User: The target is a methyltransferase small domain-containing protein from a Marinimicrobia bacterium.

Target sequence: MGSLHGLSVLDIFAGSGILGFEAASRGAAKLTFVDNNRKVIELIKANCYKLGNEVQSNVFCSKWDMFLKQKYQYDIIFADPPYGKIDIAQLTEKCFSSLLNNGRFILESSKRDDIPTGGIIKHYGDTIVTIWTKSV

Starting minibinder, our initial template: MRRRERRFVRRLIRALKELAREAPGNPAIRKALRYLIMFDDIFPEPSLSADGISGYIFFIELYLRHEDGDSPDVRRALRVLRRFREEVRRLRR

Predicted starting complex, target first:
């Protein structure tokens, strides 16, 4: 399934917001941006509405694990965590549990990260992207 | 209409590839290119809107300014991206 049309997307280490805004360009209906850095969040907020009125956006300044305790569910979750600072296994487990049926968790990592099994691995240069799908 | 938007995105990818080739050590340009390629690979069935594409290009520009805005490589990239953002208005028709 290759369409984002109508889907709810979480970017849980939002950074510049580039992942979420790419998702919007591909038809995502709802975007949630999470980052624990206030400057990052203010930048996203200031520019979020330039996407027009077709996309609902939500922006939260929070740690990733605190945010996921709120038990919201998503069709797609993107994670591009900072190197060496995040327990990847725990992140994967909690993000996977926050997926709707047929949802996908998409993780960016390096070759040196210990990545949980069960995902499809794709290579984009030196970056590894792993995709898990929550089966019904 | 989706065919026009997809061809526009492919033109953008080609332009970013050229910019990355001209600035091989610039991680910000490489990251922008990687995400665009990744999305095109993973979500090939397009539901692209001109407003969405315009917003995305704007956020690439914003990202590049934040990461390395004083770099000649980034300044060149911003000029190219601004042209693409201005061109995307034609996709609305």
């Amino acid at each position: 399934m290759g369409s984002l049309h109508g889907l709810s997307v979480l970017d849980i280490f939002a950074g510049s917001g580039i992942l979420g805004f790419e998702a919007a360009s591909r038809g995502a209906a709802k975007l949630t941006f999470v980052d624990n850095n206030r400057k990052v969040i203010e930048l996203i907020k200031a520019n979020c509405y330039k996407l027009g009125n077709e996309v609902q956006s939500n922006v939260f300044c929070s740690k990733w694990d605190m945010f996921l305790k709120q038990k919201y569910q998503y069709d797609i979750i993107f994670a591009d965590p900072p190197y060496g600072k995040i327990d990847i296994a725990q992140l994967t487990e909690k993000c996977f549990s926050s997926l709707l049926n047929n949802g996908r968790f998409i993780l960016e990592s390096s070759k040196r990260d210990d990545i949980p099994t069960g995902g499809i691995i794709k290579h984009y240069g030196d970056t590894i992207v792993t995709i898990w799908t929550k089966s019904v | 209409m989706r065919r026009r938007e997809r061809r526009f995105v492919r033109r953008l990818i080609r332009a970013l590839k050229e910019l990355a080739r001209e600035a091989p050590g610039n991680p910000a340009i490489r990251k922008a290119l990687r995400y665009l390629i990744m999305f095109d690979d993973i979500f090939p069935e397009p539901s692209l809107s001109a407003d969405g594409i315009s917003g995305y290009i704007f956020f690439i520009e914003l990202y590049l300014r934040h990461e390395d805005g004083d770099s000649p490589d980034v300044r060149r990239a911003l000029r190219v991206l601004r042209r693409f953002r201005e061109e995307v208005r034609r996709l609305r028709r």

Expert: All structures and binding outcomes here are computed predictions, not experimental measurements.

User: Binder F59, in helix 3, packs against target F21 and N47. What does F59W do?

Expert: Predicted affinity is essentially unchanged, so the template stays. W59 keeps target F21 but loses N47, suggesting that the larger ring fits without adding anything here.

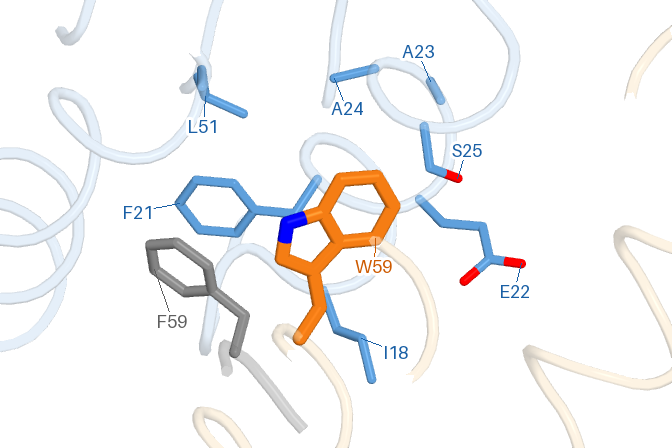
F59W near target F21, with the old side chain gray, the new one orange and target residues blue. Only one of the repeated predictions is pictured each time, with dashes for its possible hydrogen bonds; the text goes by what most predictions agree on, which may be fewer bonds.

User: In helix 2, binder D41 forms a salt bridge with target K122, and both hydrogen-bonds to and packs against Y124. What about D41V together with F59S?

Expert: This variant underperforms in silico. V41 retains only the packing on target Y124, and S59 merely grazes I18. Losing either the charge pair or the aromatic ring could be responsible.

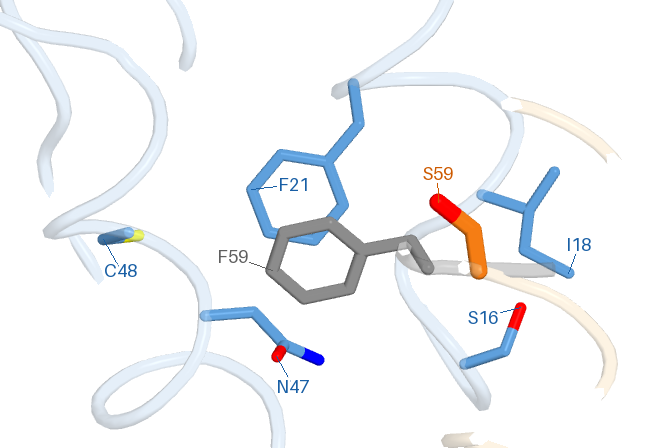
F59S with target I18, F21 and N47.

User: Binder M38 lies against target Y124 and V129, while I53 brushes S25. How do M38W and I53V fare?

Expert: They leave predicted binding about level, and neither is kept. W38 additionally reaches target L19, F78 and I106, while V53 has no lasting contact. Binder Y35 loses its hydrogen bond to target E108, which may offset the extra hydrophobic packing.

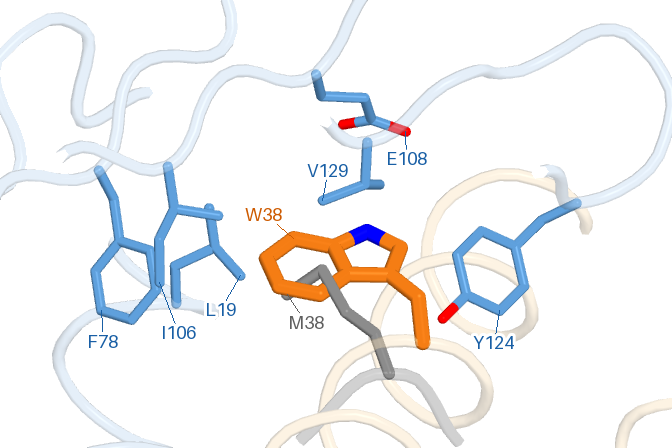
M38W among target L19, F78, I106, Y124 and V129.

User: Binder F39, in helix 2, nestles among target L4, L19, E22, A23, R26 and F78; D51 makes no stable contact. What happens with F39R and D51E?

Expert: Predicted affinity falls sharply, and no reliable bound arrangement emerges. Burying a positive charge in a largely hydrophobic pocket beside target R26 is the likely problem, though D51E may contribute.

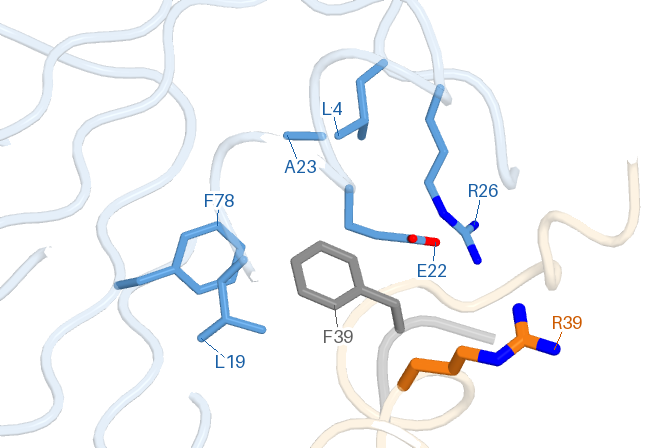
F39R with target L4, L19, E22, A23, R26 and F78.

User: Next is D41E, at the contact with target K122 and Y124, plus Y56P. Binder Y56 packs on target I18 and E22.

Expert: The pair performs much like the template in silico and is dropped. E41 keeps only the hydrogen bond to target Y124, and P56 still touches E22. Apparently neither that salt bridge nor the ring at 56 is indispensable.

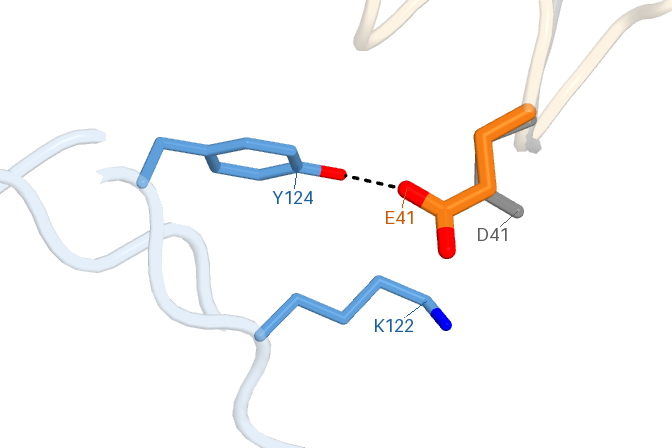
D41E beside target K122 and Y124.

User: Binder L48, in the loop between helices 2 and 3, rests on target R26. What does L48Q change?

Expert: It is predicted to strengthen binding, and this variant becomes the template. Q48 packs against target S25 and R26 and hydrogen-bonds to E22 and S25. An amide probably suits this polar patch because it offers bonds that leucine cannot make.

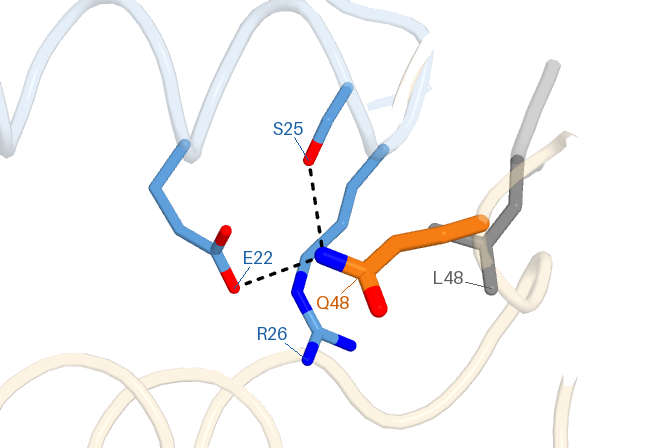
L48Q with target E22, S25 and R26.

User: Binder R34 pairs with target E108 and packs on Y124 and T127. In the loop, binder E45 makes backbone hydrogen bonds with target G2 and S3. What about R34N with E45H?

Expert: Predicted affinity barely moves, so the template stands. N34 trades the salt bridge for hydrogen bonds to target D126, T127 and the Y124 backbone, while H45 disengages. Binder R30 gains a salt bridge with target D126, so gains and losses may cancel.

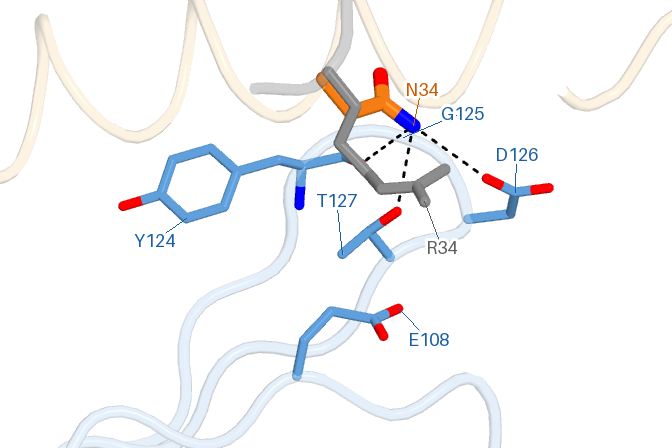
R34N near target E108, Y124, D126 and T127.

User: In helix 2, binder L36 skims target E22 and R26, and I42 packs against K122 and I131. How do L36V and I42P do?

Expert: They are predicted to diminish binding severely, leaving no trustworthy model of the complex. Proline lacks a backbone NH and could distort the end of the helix beside binder F43. Valine also favors helices less than leucine, so both may matter.

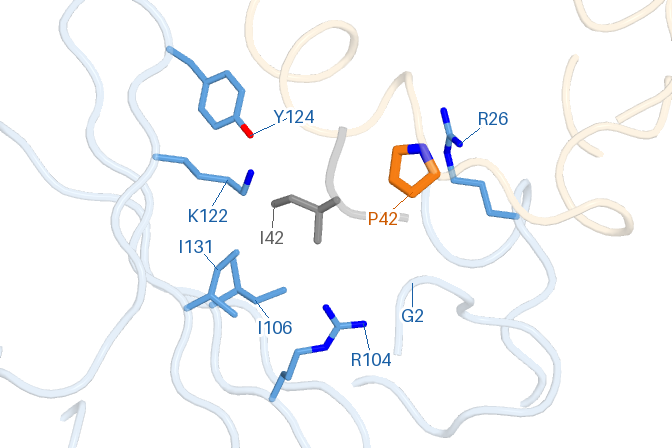
I42P, laid onto the template's pose, near target K122 and I131.

User: Suppose F39Q goes into the pocket around target L19 and F78, along with G52N, where the binder's glycine just reaches target S25?

Expert: Predicted affinity is far lower, and the binder's placement is uncertain. Even an uncharged polar residue may be a poor substitute for the buried ring, although N52 could also crowd the target.

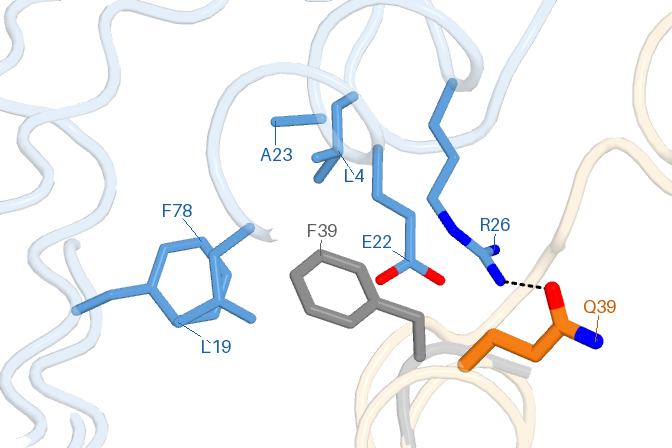
F39Q with target L19, E22, A23, R26 and F78.

User: Binder D40 forms a salt bridge with target R26, and Q48 bonds to E22 and S25. What do D40G and Q48L do?

Expert: Together they are predicted to weaken binding. G40 hardly reaches target R26, and L48 packs on S25 and R26 without hydrogen bonds. Undoing the earlier glutamine gain plausibly hurts, and glycine may also loosen helix 2.

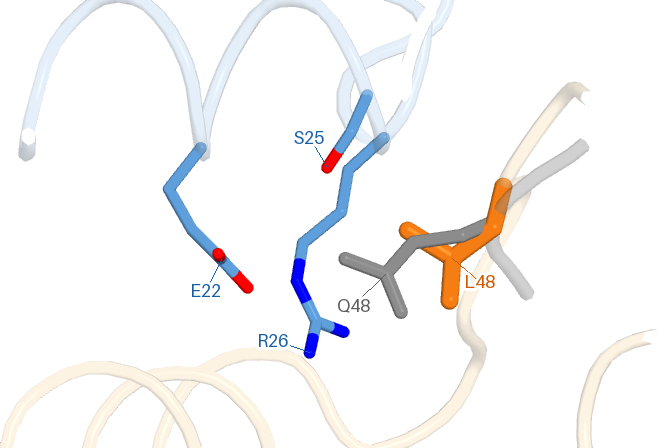
Q48L beside target E22, S25 and R26.

User: Binder F59 now touches target F21, N47 and K50, and H66, further along helix 3, touches L43. What about F59W with H66Q?

Expert: Predicted affinity rises markedly, and both mutations enter the template. W59 keeps those contacts, adds target L51 and hydrogen-bonds to S25. Q66 still packs on target L43 and adds a hydrogen bond to N47, although binder D40 loses its salt bridge to target R26. F59W alone was neutral in the starting design, so the gain could come from Q66, from the pair, or from tryptophan fitting differently with Q48 present.

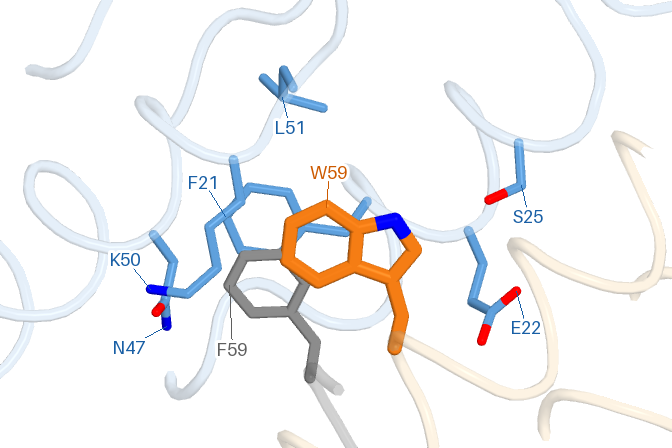
F59W with target F21, S25, N47, K50 and L51.

User: Binder P46, in the loop, packs against target R26. How does P46F compare?

Expert: Predicted affinity is lower, so it is not kept. F46 also packs on target R26, but binder Y35 loses target E108 and binder F39 loses target L4. Replacing the rigid proline may shift how helix 2 sits.

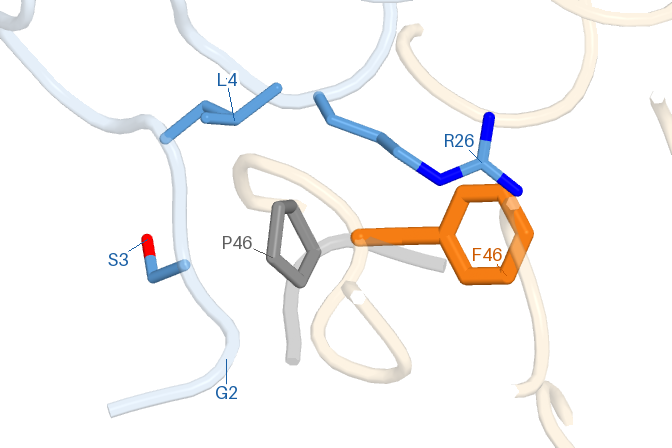
P46F near target G2, S3, L4 and R26.

User: And P46F combined with Y56S? Binder Y56 currently lies against target S25 and R26.

Expert: That combination outperforms the template in silico and replaces it. F46 stays on target R26, while S56 hydrogen-bonds to E22 and, through the backbone, to S25. Binder F43 and S47 gain backbone hydrogen bonds with target R26 and S25, respectively. Since P46F alone underperforms, Y56S makes the difference in this setting, perhaps because a small polar side chain lets the loop settle closer.

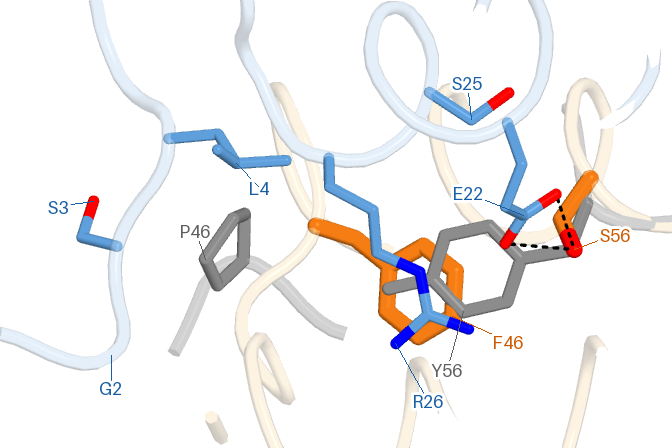
Y56S and P46F around target E22, S25 and R26.

User: Binder D40 now only grazes target R26, while Y63 packs on S16 and I18. What comes of D40N and Y63G?

Expert: Predicted affinity falls. N40 is just as peripheral, G63 makes no steady contact, and the salt bridge between binder K31 and target D80 disappears. Removing the ring and putting flexible glycine into helix 3 seems the likelier cause, but the mutations are not separated.

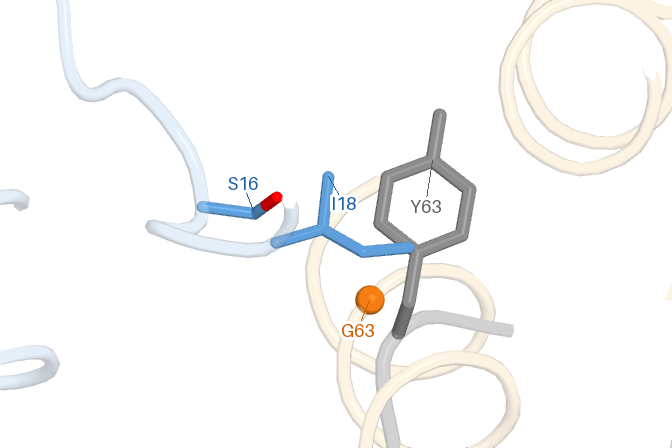
Y63G beside target S16 and I18.

User: What about F39D and G52A? Binder F39 still packs on target L19, E22, A23, R26 and F78, and G52 lightly touches S25.

Expert: The variant underperforms badly in silico. D39 forms a salt bridge with target R26 but sits near the like charge of E22 and gives up the hydrophobic packing. A52 still only brushes target S25. As with arginine and glutamine, the missing ring probably matters most, though each came with another mutation.

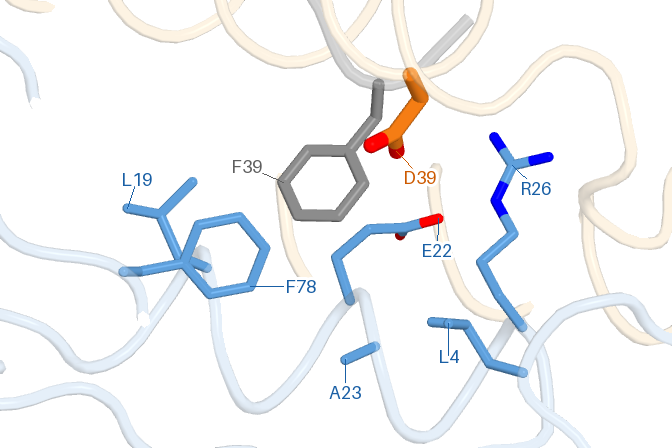
F39D among target L19, E22, R26 and F78.

User: Binder P44, in the loop, makes only glancing contact with target G2 and R26. What does P44K do?

Expert: It is predicted to diminish binding. K44 finds no stable partner, and binder F43 and F46 lose their hydrogen bond and packing, respectively, with target R26. The proline probably helps by shaping the loop for its neighbors.

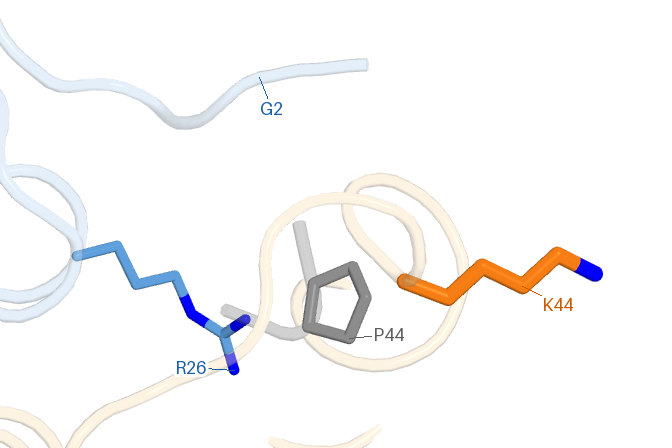
P44K near target G2 and R26.

User: In helix 3, binder F58 packs on target K50 and I60 skims I18. How do F58Y and I60S fare?

Expert: Predicted affinity is lower with this pair. Y58 keeps target K50, S60 loses touch with the target, and the backbone bonds of binder F43 and S47 vanish. The contacts at the mutated sites explain little; serine might disturb the binder's own packing.

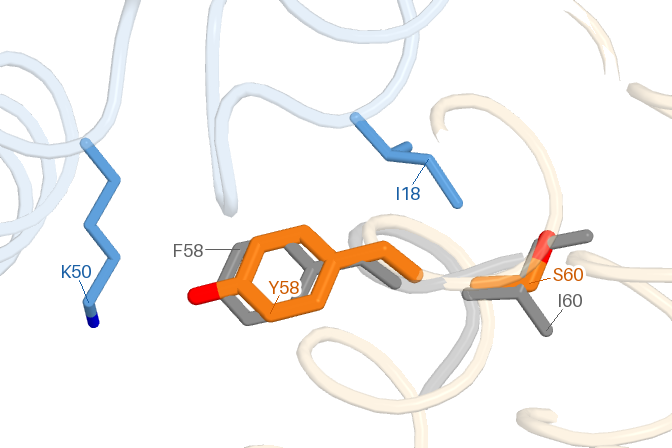
F58Y and I60S with target I18 and K50.

User: What about F58K alone, at that same contact with target K50?

Expert: It is predicted to weaken binding. K58 leaves target K50 and barely reaches L51, and binder K31 loses its salt bridge to target D80. A ring can lie along a lysine's hydrocarbon stem, whereas another lysine is probably repelled.

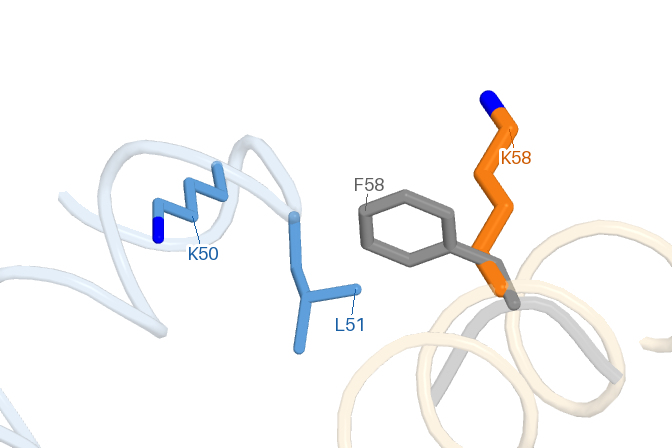
F58K near target K50 and L51.

User: Which design is best overall, and what does this target want from a binder?

Expert: The best carries P46F, L48Q, Y56S, F59W and H66Q. It far outperforms the starting design in silico, and its interface is modelled with confidence.

Final sequence: MRRRERRFVRRLIRALKELAREAPGNPAIRKALRYLIMFDDIFPEFSQSADGISGSIFWIELYLRQEDGDSPDVRRALRVLRRFREEVRRLRR

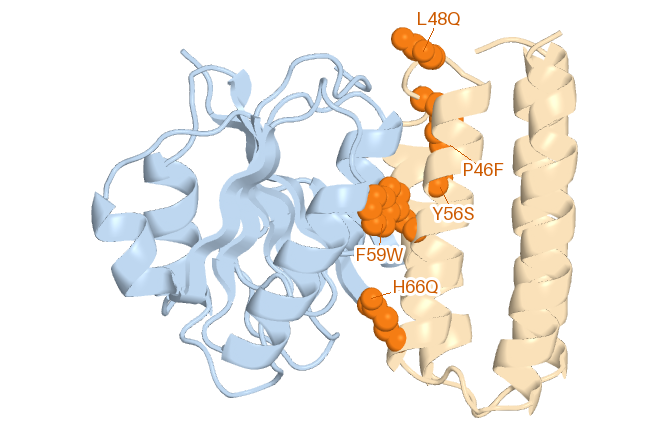
The whole final complex, with the target pale blue, the binder pale orange and side chains that differ from the start as orange spheres.

The predictions favor a hydrophobic center on helix 2 and the following loop. Binder F39 fills the pocket by target L19, A23 and F78, with binder F43 alongside on target L4, I76, F78 and I106. Binder Y35, M38 and I42 extend that surface, and position 38 appears to have room for a larger ring. At the edges, binder K31 and D41 pair with target D80 and K122, though the latter pairing seems dispensable.

Around target E22 and S25, the predictions favor hydrogen-bonding side chains: serine at binder position 56, alongside F46, and glutamine at 48, although Q48's contacts are not prominent in the final model. Along helix 3 they favor aromatic rings at 58, 59 and 63, covering target K50, F21 and I18, with binder Q66 bonding to target N47.

They disfavor polar or charged residues at binder position 39, lysine at 58 and replacing P44 with lysine. Judging from paired mutations, proline at 42 and glycine at 40 or 63 are also best avoided.